The target was a SixA phosphatase family protein from an unclassified Sulfitobacter.

Target sequence: MKRLILMRHAKSDWSGEALIDHDRTLNDRGRANAPALGNWLRDQAFVPDEVLCSSAVRTQETLAGLNLPGGIKTTITRKLYLASLDQILSLLQRATGNSVLVLGHNPGVGMCADEILATAPDHPQFIGFPTGATLVADFDQDMWSLVGWGKGHPAAFVVPRDLSL

Starting binder: MTKKEKEQKKKERVRAKLIENLRKVYPGLSDRDVERFHRAANVADLFIVAFRILEKNGLLGHMPEVFRNVL

Every structure and effect on binding here came from a computer model's assessment of the interface, not from measurement.

## Variant 1: V49→R

The binder's V49, in helix 3, rested against the target's I127. There was reason to expect that V49→R would make binding much weaker. The model could no longer place the binder reliably, probably because a long, charged side chain was a poor partner for isoleucine. The starting design remained the baseline.

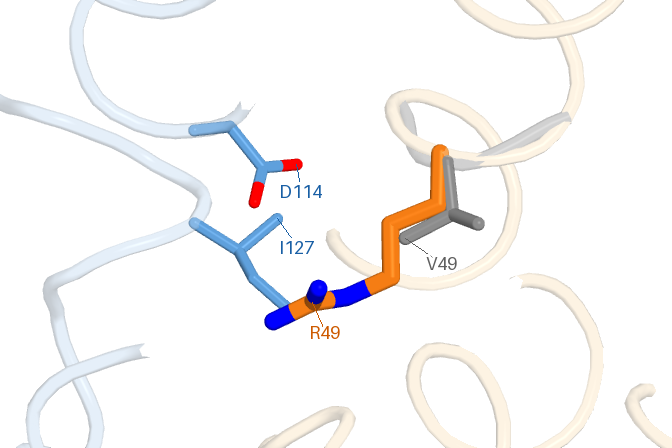
V49→R overlaid on the earlier pose near D114 and I127, with the old side chain gray, the new one orange and target residues blue. In every panel, a dashed line is a polar contact in that particular model; only those that persist from model to model count as bonds in the text.

## Variant 2: D45→N

D45, a turn earlier in binder helix 3, also lay against the target's I127. The predicted verdict on D45→N was a loss, and the binding pose became uncertain. Asparagine is about the size of aspartate but neutral, so the charge may have mattered, although D45 had no salt bridge to the target.

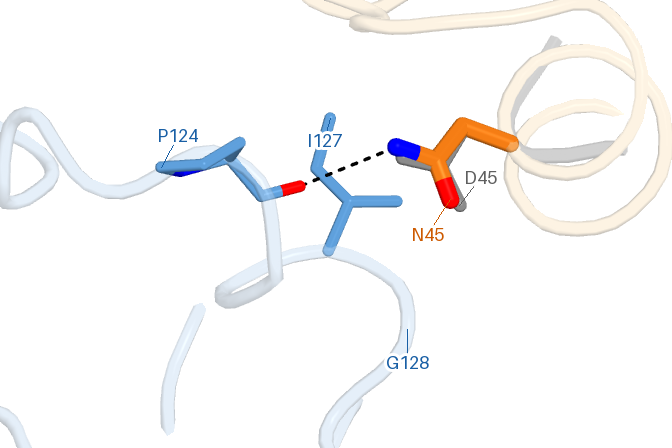
D45→N beside target residues P124, I127 and G128.

## Variant 3: A16→P

A16 sat in binder helix 1 and had no lasting contact with the target. The way I read the prediction, A16→P was a large gain for binding, and it became the baseline. P16 stayed clear of the target too, so the contacts offered no explanation. Proline tends to bend or interrupt helices, and it may have acted through the binder's own shape.

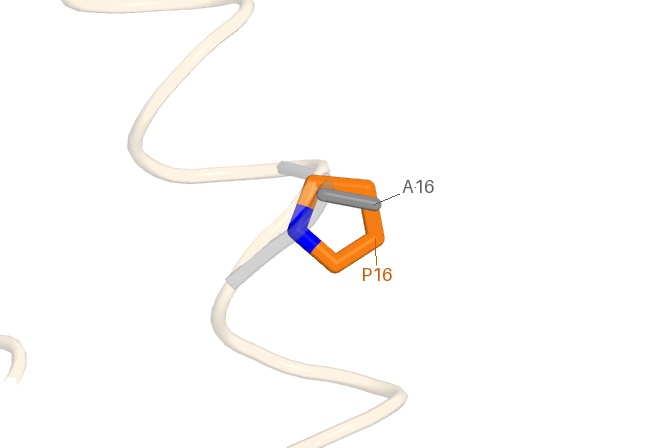
A16→P, with no target residue near enough to draw.

## Variant 4: D45→T

This variant replaced the binder's D45, next to the target's I127, with threonine. The model gave reason to expect much weaker binding from D45→T and found no dependable pose. Threonine lacks the charge and branches close to the backbone, which helices tend to disfavor. Either could have contributed.

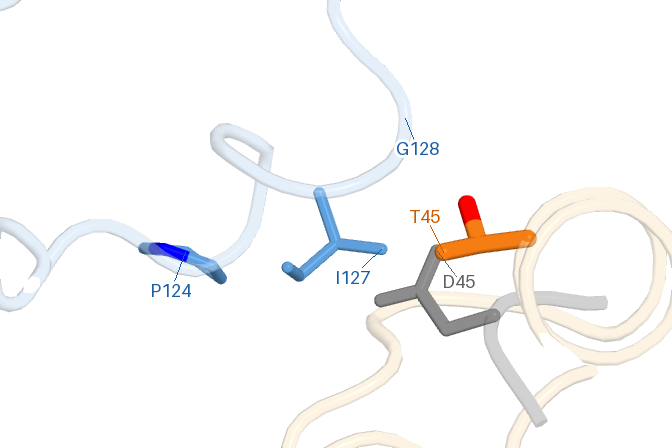
D45→T with the target's P124, I127 and G128.

## Variant 5: E55→F

E55, in binder helix 3, leaned on the target's M111. Scoring E55→F returned a predicted gain, and it joined A16→P in the baseline. F55 kept the M111 contact, while the neighboring binder residue K56 now nestled against the target's E115 as well as pairing with its charge. An aromatic ring was probably a better match than a carboxylate for methionine's nonpolar, sulfur-containing side chain.

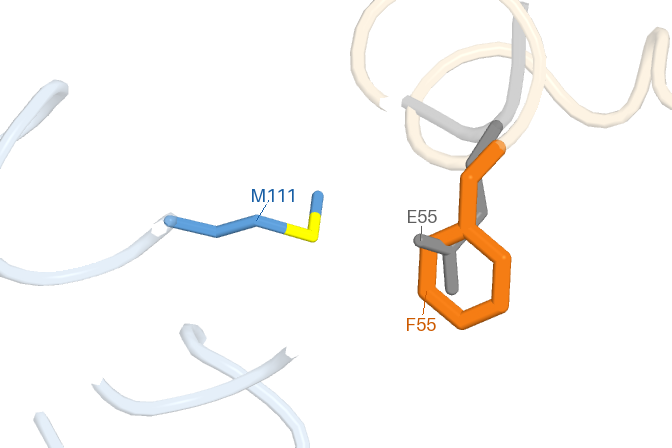
E55→F next to the target's M111.

## Variant 6: N21→R

N21, in binder helix 1, made no regular contact with the target. As I saw it, N21→R was a non-event for predicted binding, so the baseline stayed as it was. R21 did not engage the target either. The binder's R32 picked up a hydrogen bond to the backbone of the target's A118, without any evident benefit.

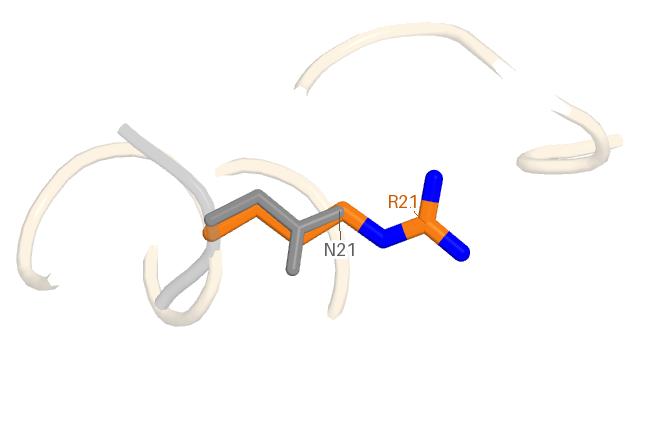
N21→R, too far from the target for any of its residues to be drawn.

## Variant 7: D45→A

Here the binder's D45, which touched the target's I127, was trimmed to alanine. Binding was expected to be far weaker with D45→A. A45 only grazed I127, and the binder's I48 lost its own contact with that residue. This suggested that aspartate helped hold this stretch of helix 3 in place against the target.

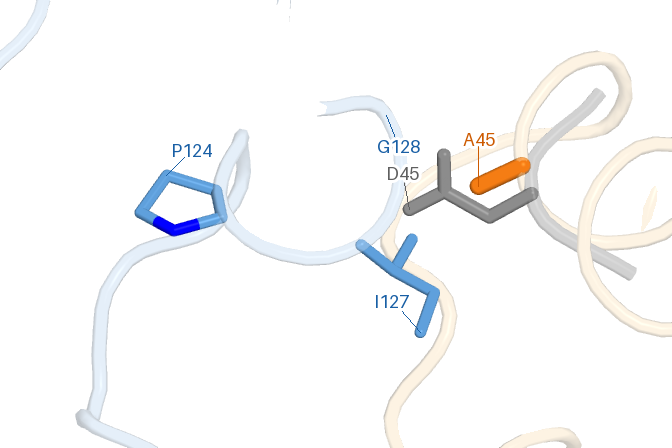
D45→A near P124, I127 and G128 of the target.

## Variant 8: R36→L/R39→W/K56→T

R36, in binder helix 2, formed salt bridges with the target's D114 and E115, lay against D114 and hydrogen-bonded to its backbone. In the baseline, R39 of the same helix touched the target's A120 and bonded to its backbone, while K56 in helix 3 paired with E115.

The computed verdict on R36→L/R39→W/K56→T was a heavy loss, with no trustworthy placement of the binder. Removing three positive charges, two of them facing acidic residues, was a plausible cause, but no single mutation could be blamed.

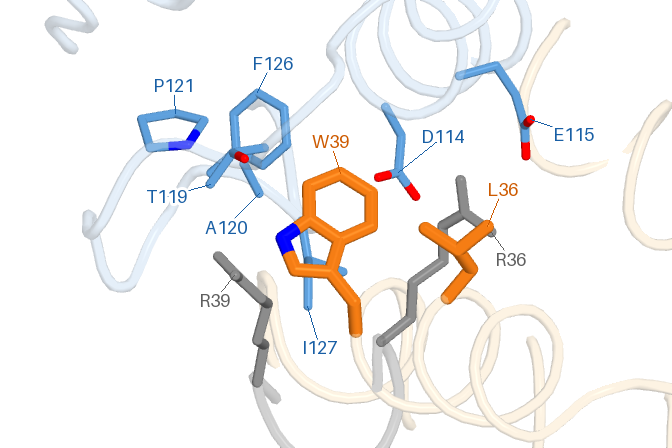
R36→L and R39→W superimposed on the earlier pose, with target residues including D114, E115 and A120.

## Variant 9: R68→K

R68 lay in a loop near the binder's C-terminus, with no persistent target contact. To my eye, R68→K left predicted binding about the same, and it was not kept. K68 also stayed off the target, as might be expected of a charge-preserving swap outside the interface.

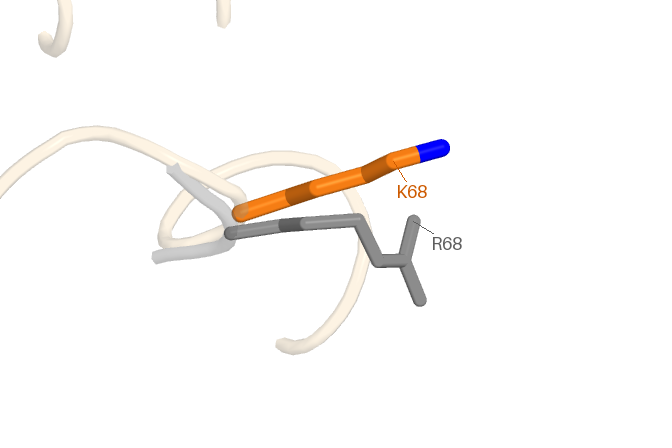
R68→K, with no target residue within drawing range.

## Variant 10: R36→Y

This time the binder's R36 changed alone, giving up the side chain that bridged the target's D114 and E115. There were grounds to expect that R36→Y would weaken binding sharply. The model could not settle on a pose. Tyrosine can donate a hydrogen bond, but it presumably could not stand in for a positive group shared between two carboxylates.

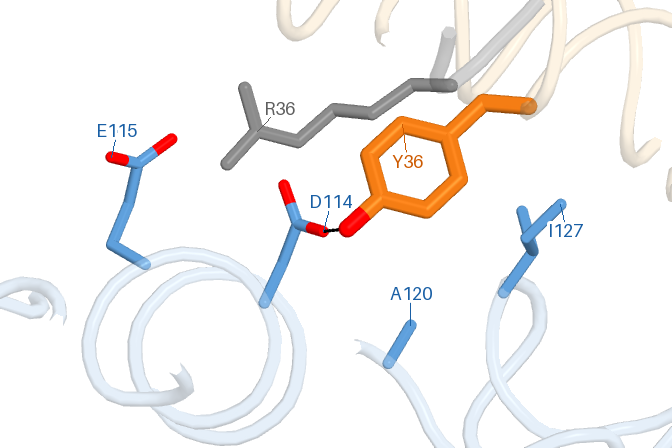
R36→Y with the target's D114, E115, A120 and I127.

## Variant 11: I48→W

I48, in binder helix 3, was part of the cluster around the target's I127. I48→W was scored as a large predicted loss. W48 touched the target's P107 instead, and the binder's R36 came up against I127. The bulky ring probably did not fit where isoleucine had, and the new contacts did not make up for it.

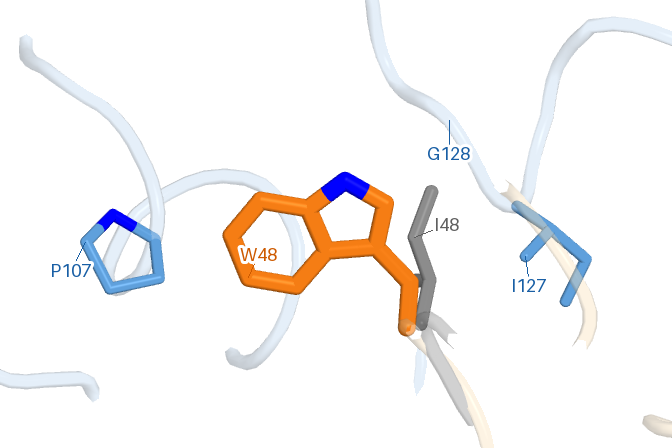
I48→W among target residues P107, I127 and G128.

## Variant 12: R32→E

The binder's R32, in helix 2, hydrogen-bonded to the backbone of the target's D114 and L117. My reading was that R32→E cost a great deal of predicted binding. E32 made neither bond and merely brushed the target's A118. Glutamate cannot donate hydrogen bonds to backbone carbonyls as arginine does, and the acidic patch nearby may have repelled it.

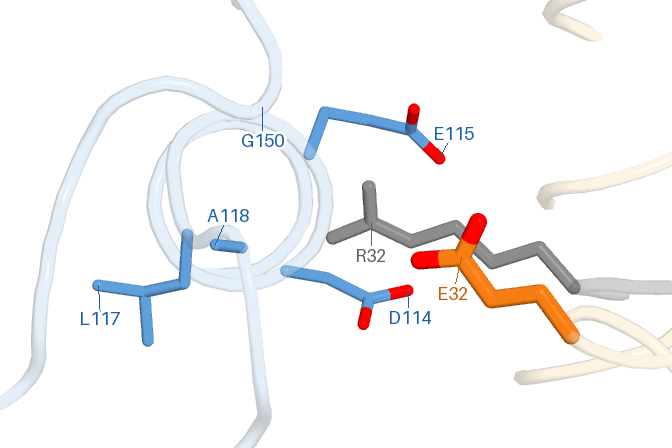
R32→E near the target's D114, E115, L117, A118 and G150.

## Variant 13: R39→F/D45→E/I48→L

The binder's R39 contacted the target's A120 and its backbone, while D45 and I48 both met I127. The prediction pointed to much weaker binding for R39→F/D45→E/I48→L, and the pose was left in doubt. Phenylalanine removed a hydrogen bond donor, and the two conservative swaps altered the length and branching of side chains around I127. Their effects could not be separated.

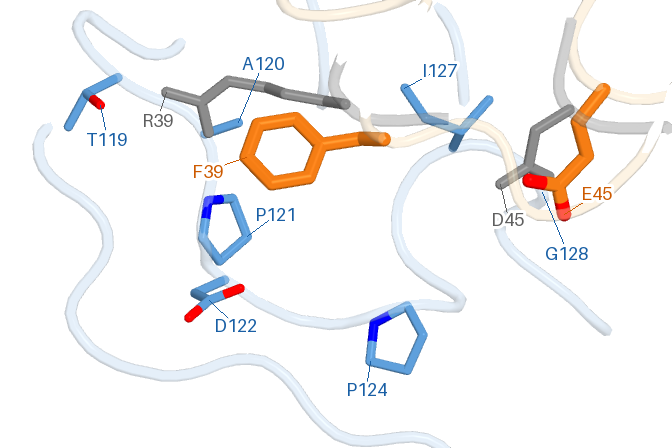
R39→F and D45→E, with target residues including A120, P124 and I127.

## Variant 14: K56→E

K56, in binder helix 3, lay along the target's E115 and formed a salt bridge with it. For K56→E, the modelled verdict was a major loss, with no reliable docking. The mutation put a negative charge opposite another, so repulsion was the likely problem.

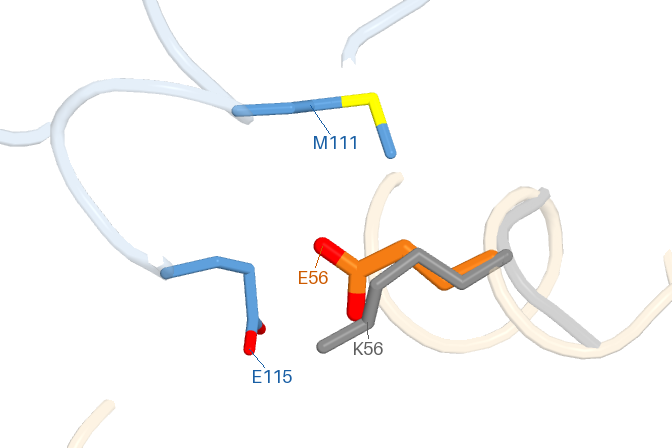
K56→E laid over the earlier pose, beside the target's M111 and E115.

## Variant 15: R36→Q/A40→V/D45→L

The binder's R36 engaged the target's D114 and E115, the loop residue A40 just skimmed I127, and D45 sat against I127. I took R36→Q/A40→V/D45→L to be a severe loss for predicted binding. No convincing pose emerged. Other substitutions at 36 and 45 had already fared poorly on their own, so this result said little about A40→V.

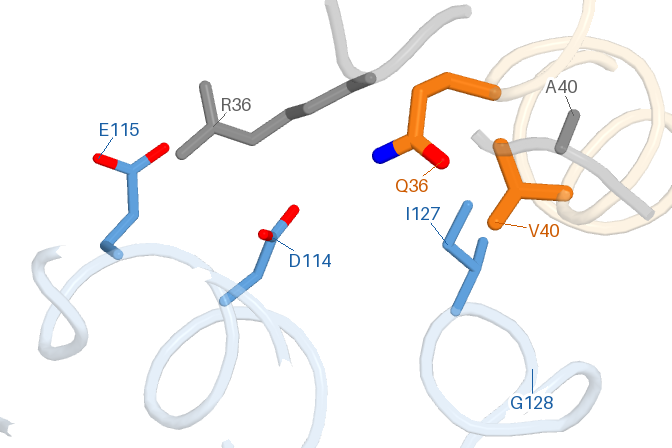
R36→Q and A40→V overlaid on the earlier pose, with the target's D114, E115, I127 and G128.

## Variant 16: V49→I

This variant added a single carbon to the binder's V49, in contact with the target's I127. There was reason to expect weaker binding from V49→I. I49 still touched I127, so no lost contact accounted for the drop. Taken with the arginine result, it suggested that this spot had little room for anything larger than valine.

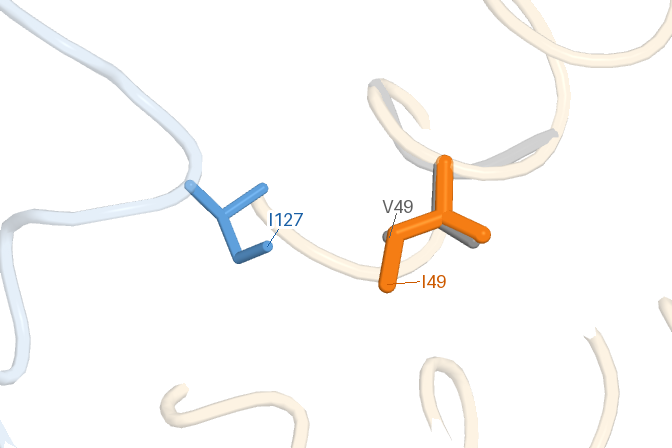
V49→I against the target's I127.

## Variant 17: E7→A/L18→F/K56→L

E7 and L18, in binder helix 1, had no stable target contacts, whereas K56 was paired with the target's E115. E7→A/L18→F/K56→L scored as a predicted gain, and all three mutations entered the baseline.

A7 and F18 remained off the target. L56 gave up the salt bridge but stayed against E115 and also reached the target's L85 and M111. That wider nonpolar contact may have repaid the lost charge pair, though the helix 1 mutations could also have contributed.

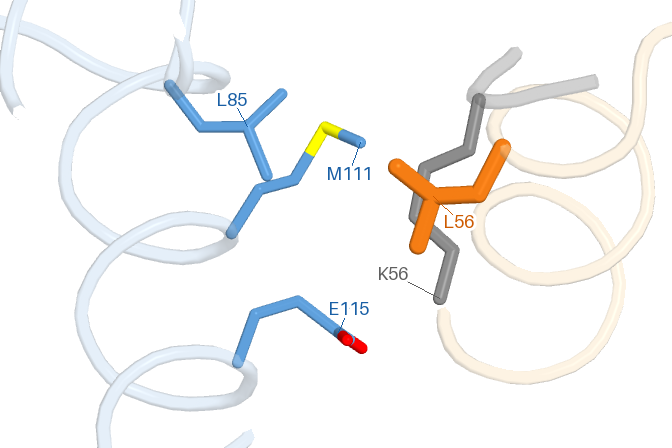
K56→L with the target's L85, M111 and E115.

## Variant 18: A41→T

A41, in the loop between binder helices 2 and 3, rested on the target's P124. As I read the model, A41→T was a big loss for binding. T41 kept that contact and even added a hydrogen bond to the P124 backbone, so the contacts alone did not explain the result. The larger, branched side chain may have strained a close-fitting loop.

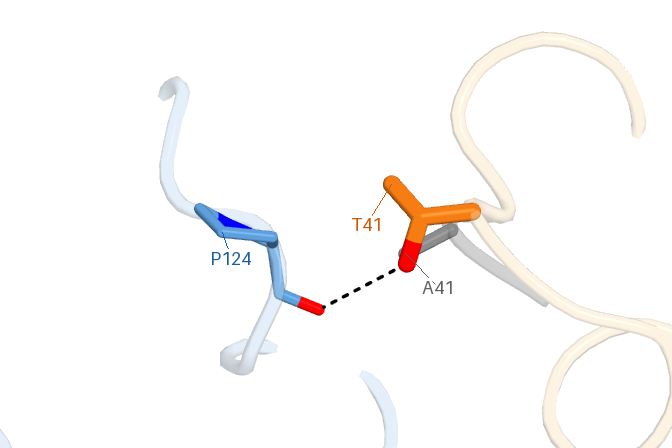
A41→T beside the target's P124.

## The best design and what the target favored

The best design was variant 17, carrying E7→A/A16→P/L18→F/E55→F/K56→L. Its interface was modelled with confidence, and its predicted binding was far better than that of the starting design.

Final binder: MTKKEKAQKKKERVRPKFIENLRKVYPGLSDRDVERFHRAANVADLFIVAFRILFLNGLLGHMPEVFRNVL

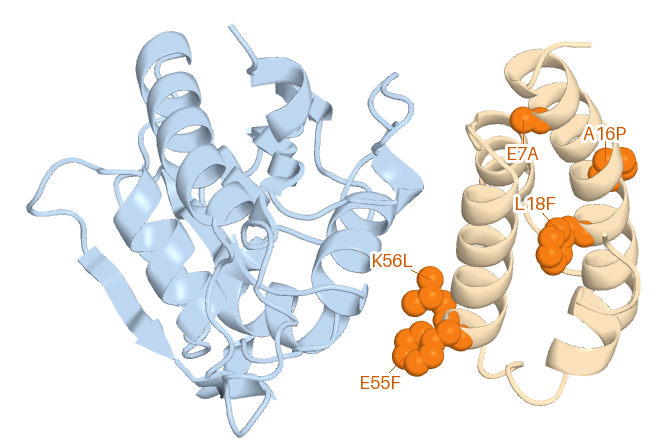
The whole final complex, with the target pale blue, the binder pale orange and side chains that differ from the start as orange spheres.

The predictions favored positive side chains around the target's acidic D114 and E115. The binder's R36 bridged both, and R32 bonded to the nearby L117 backbone. R52, which was never mutated, paired with D114 while touching M111 and bonding to the I127 backbone. R39 lay against A120, but was only changed alongside other residues.

Around the target's I127 and P124, the model preferred a close fit from the original binder residues: alanine at 41, aspartate at 45, isoleucine at 48 and valine at 49. Every variant that altered one of them fared worse, even when the change was small.

The target's M111 and L85 offered room for nonpolar contact. Phenylalanine at binder position 55 helped on its own, and leucine at 56 was part of a favored combination. Away from the interface, proline at 16 brought the one large predicted gain, for reasons the contacts did not reveal.

What the predictions argued against was acidic residues at binder positions 32 and 56, loss of the arginine at 36, any replacement tried for D45, and extra bulk at 41, 48 or 49.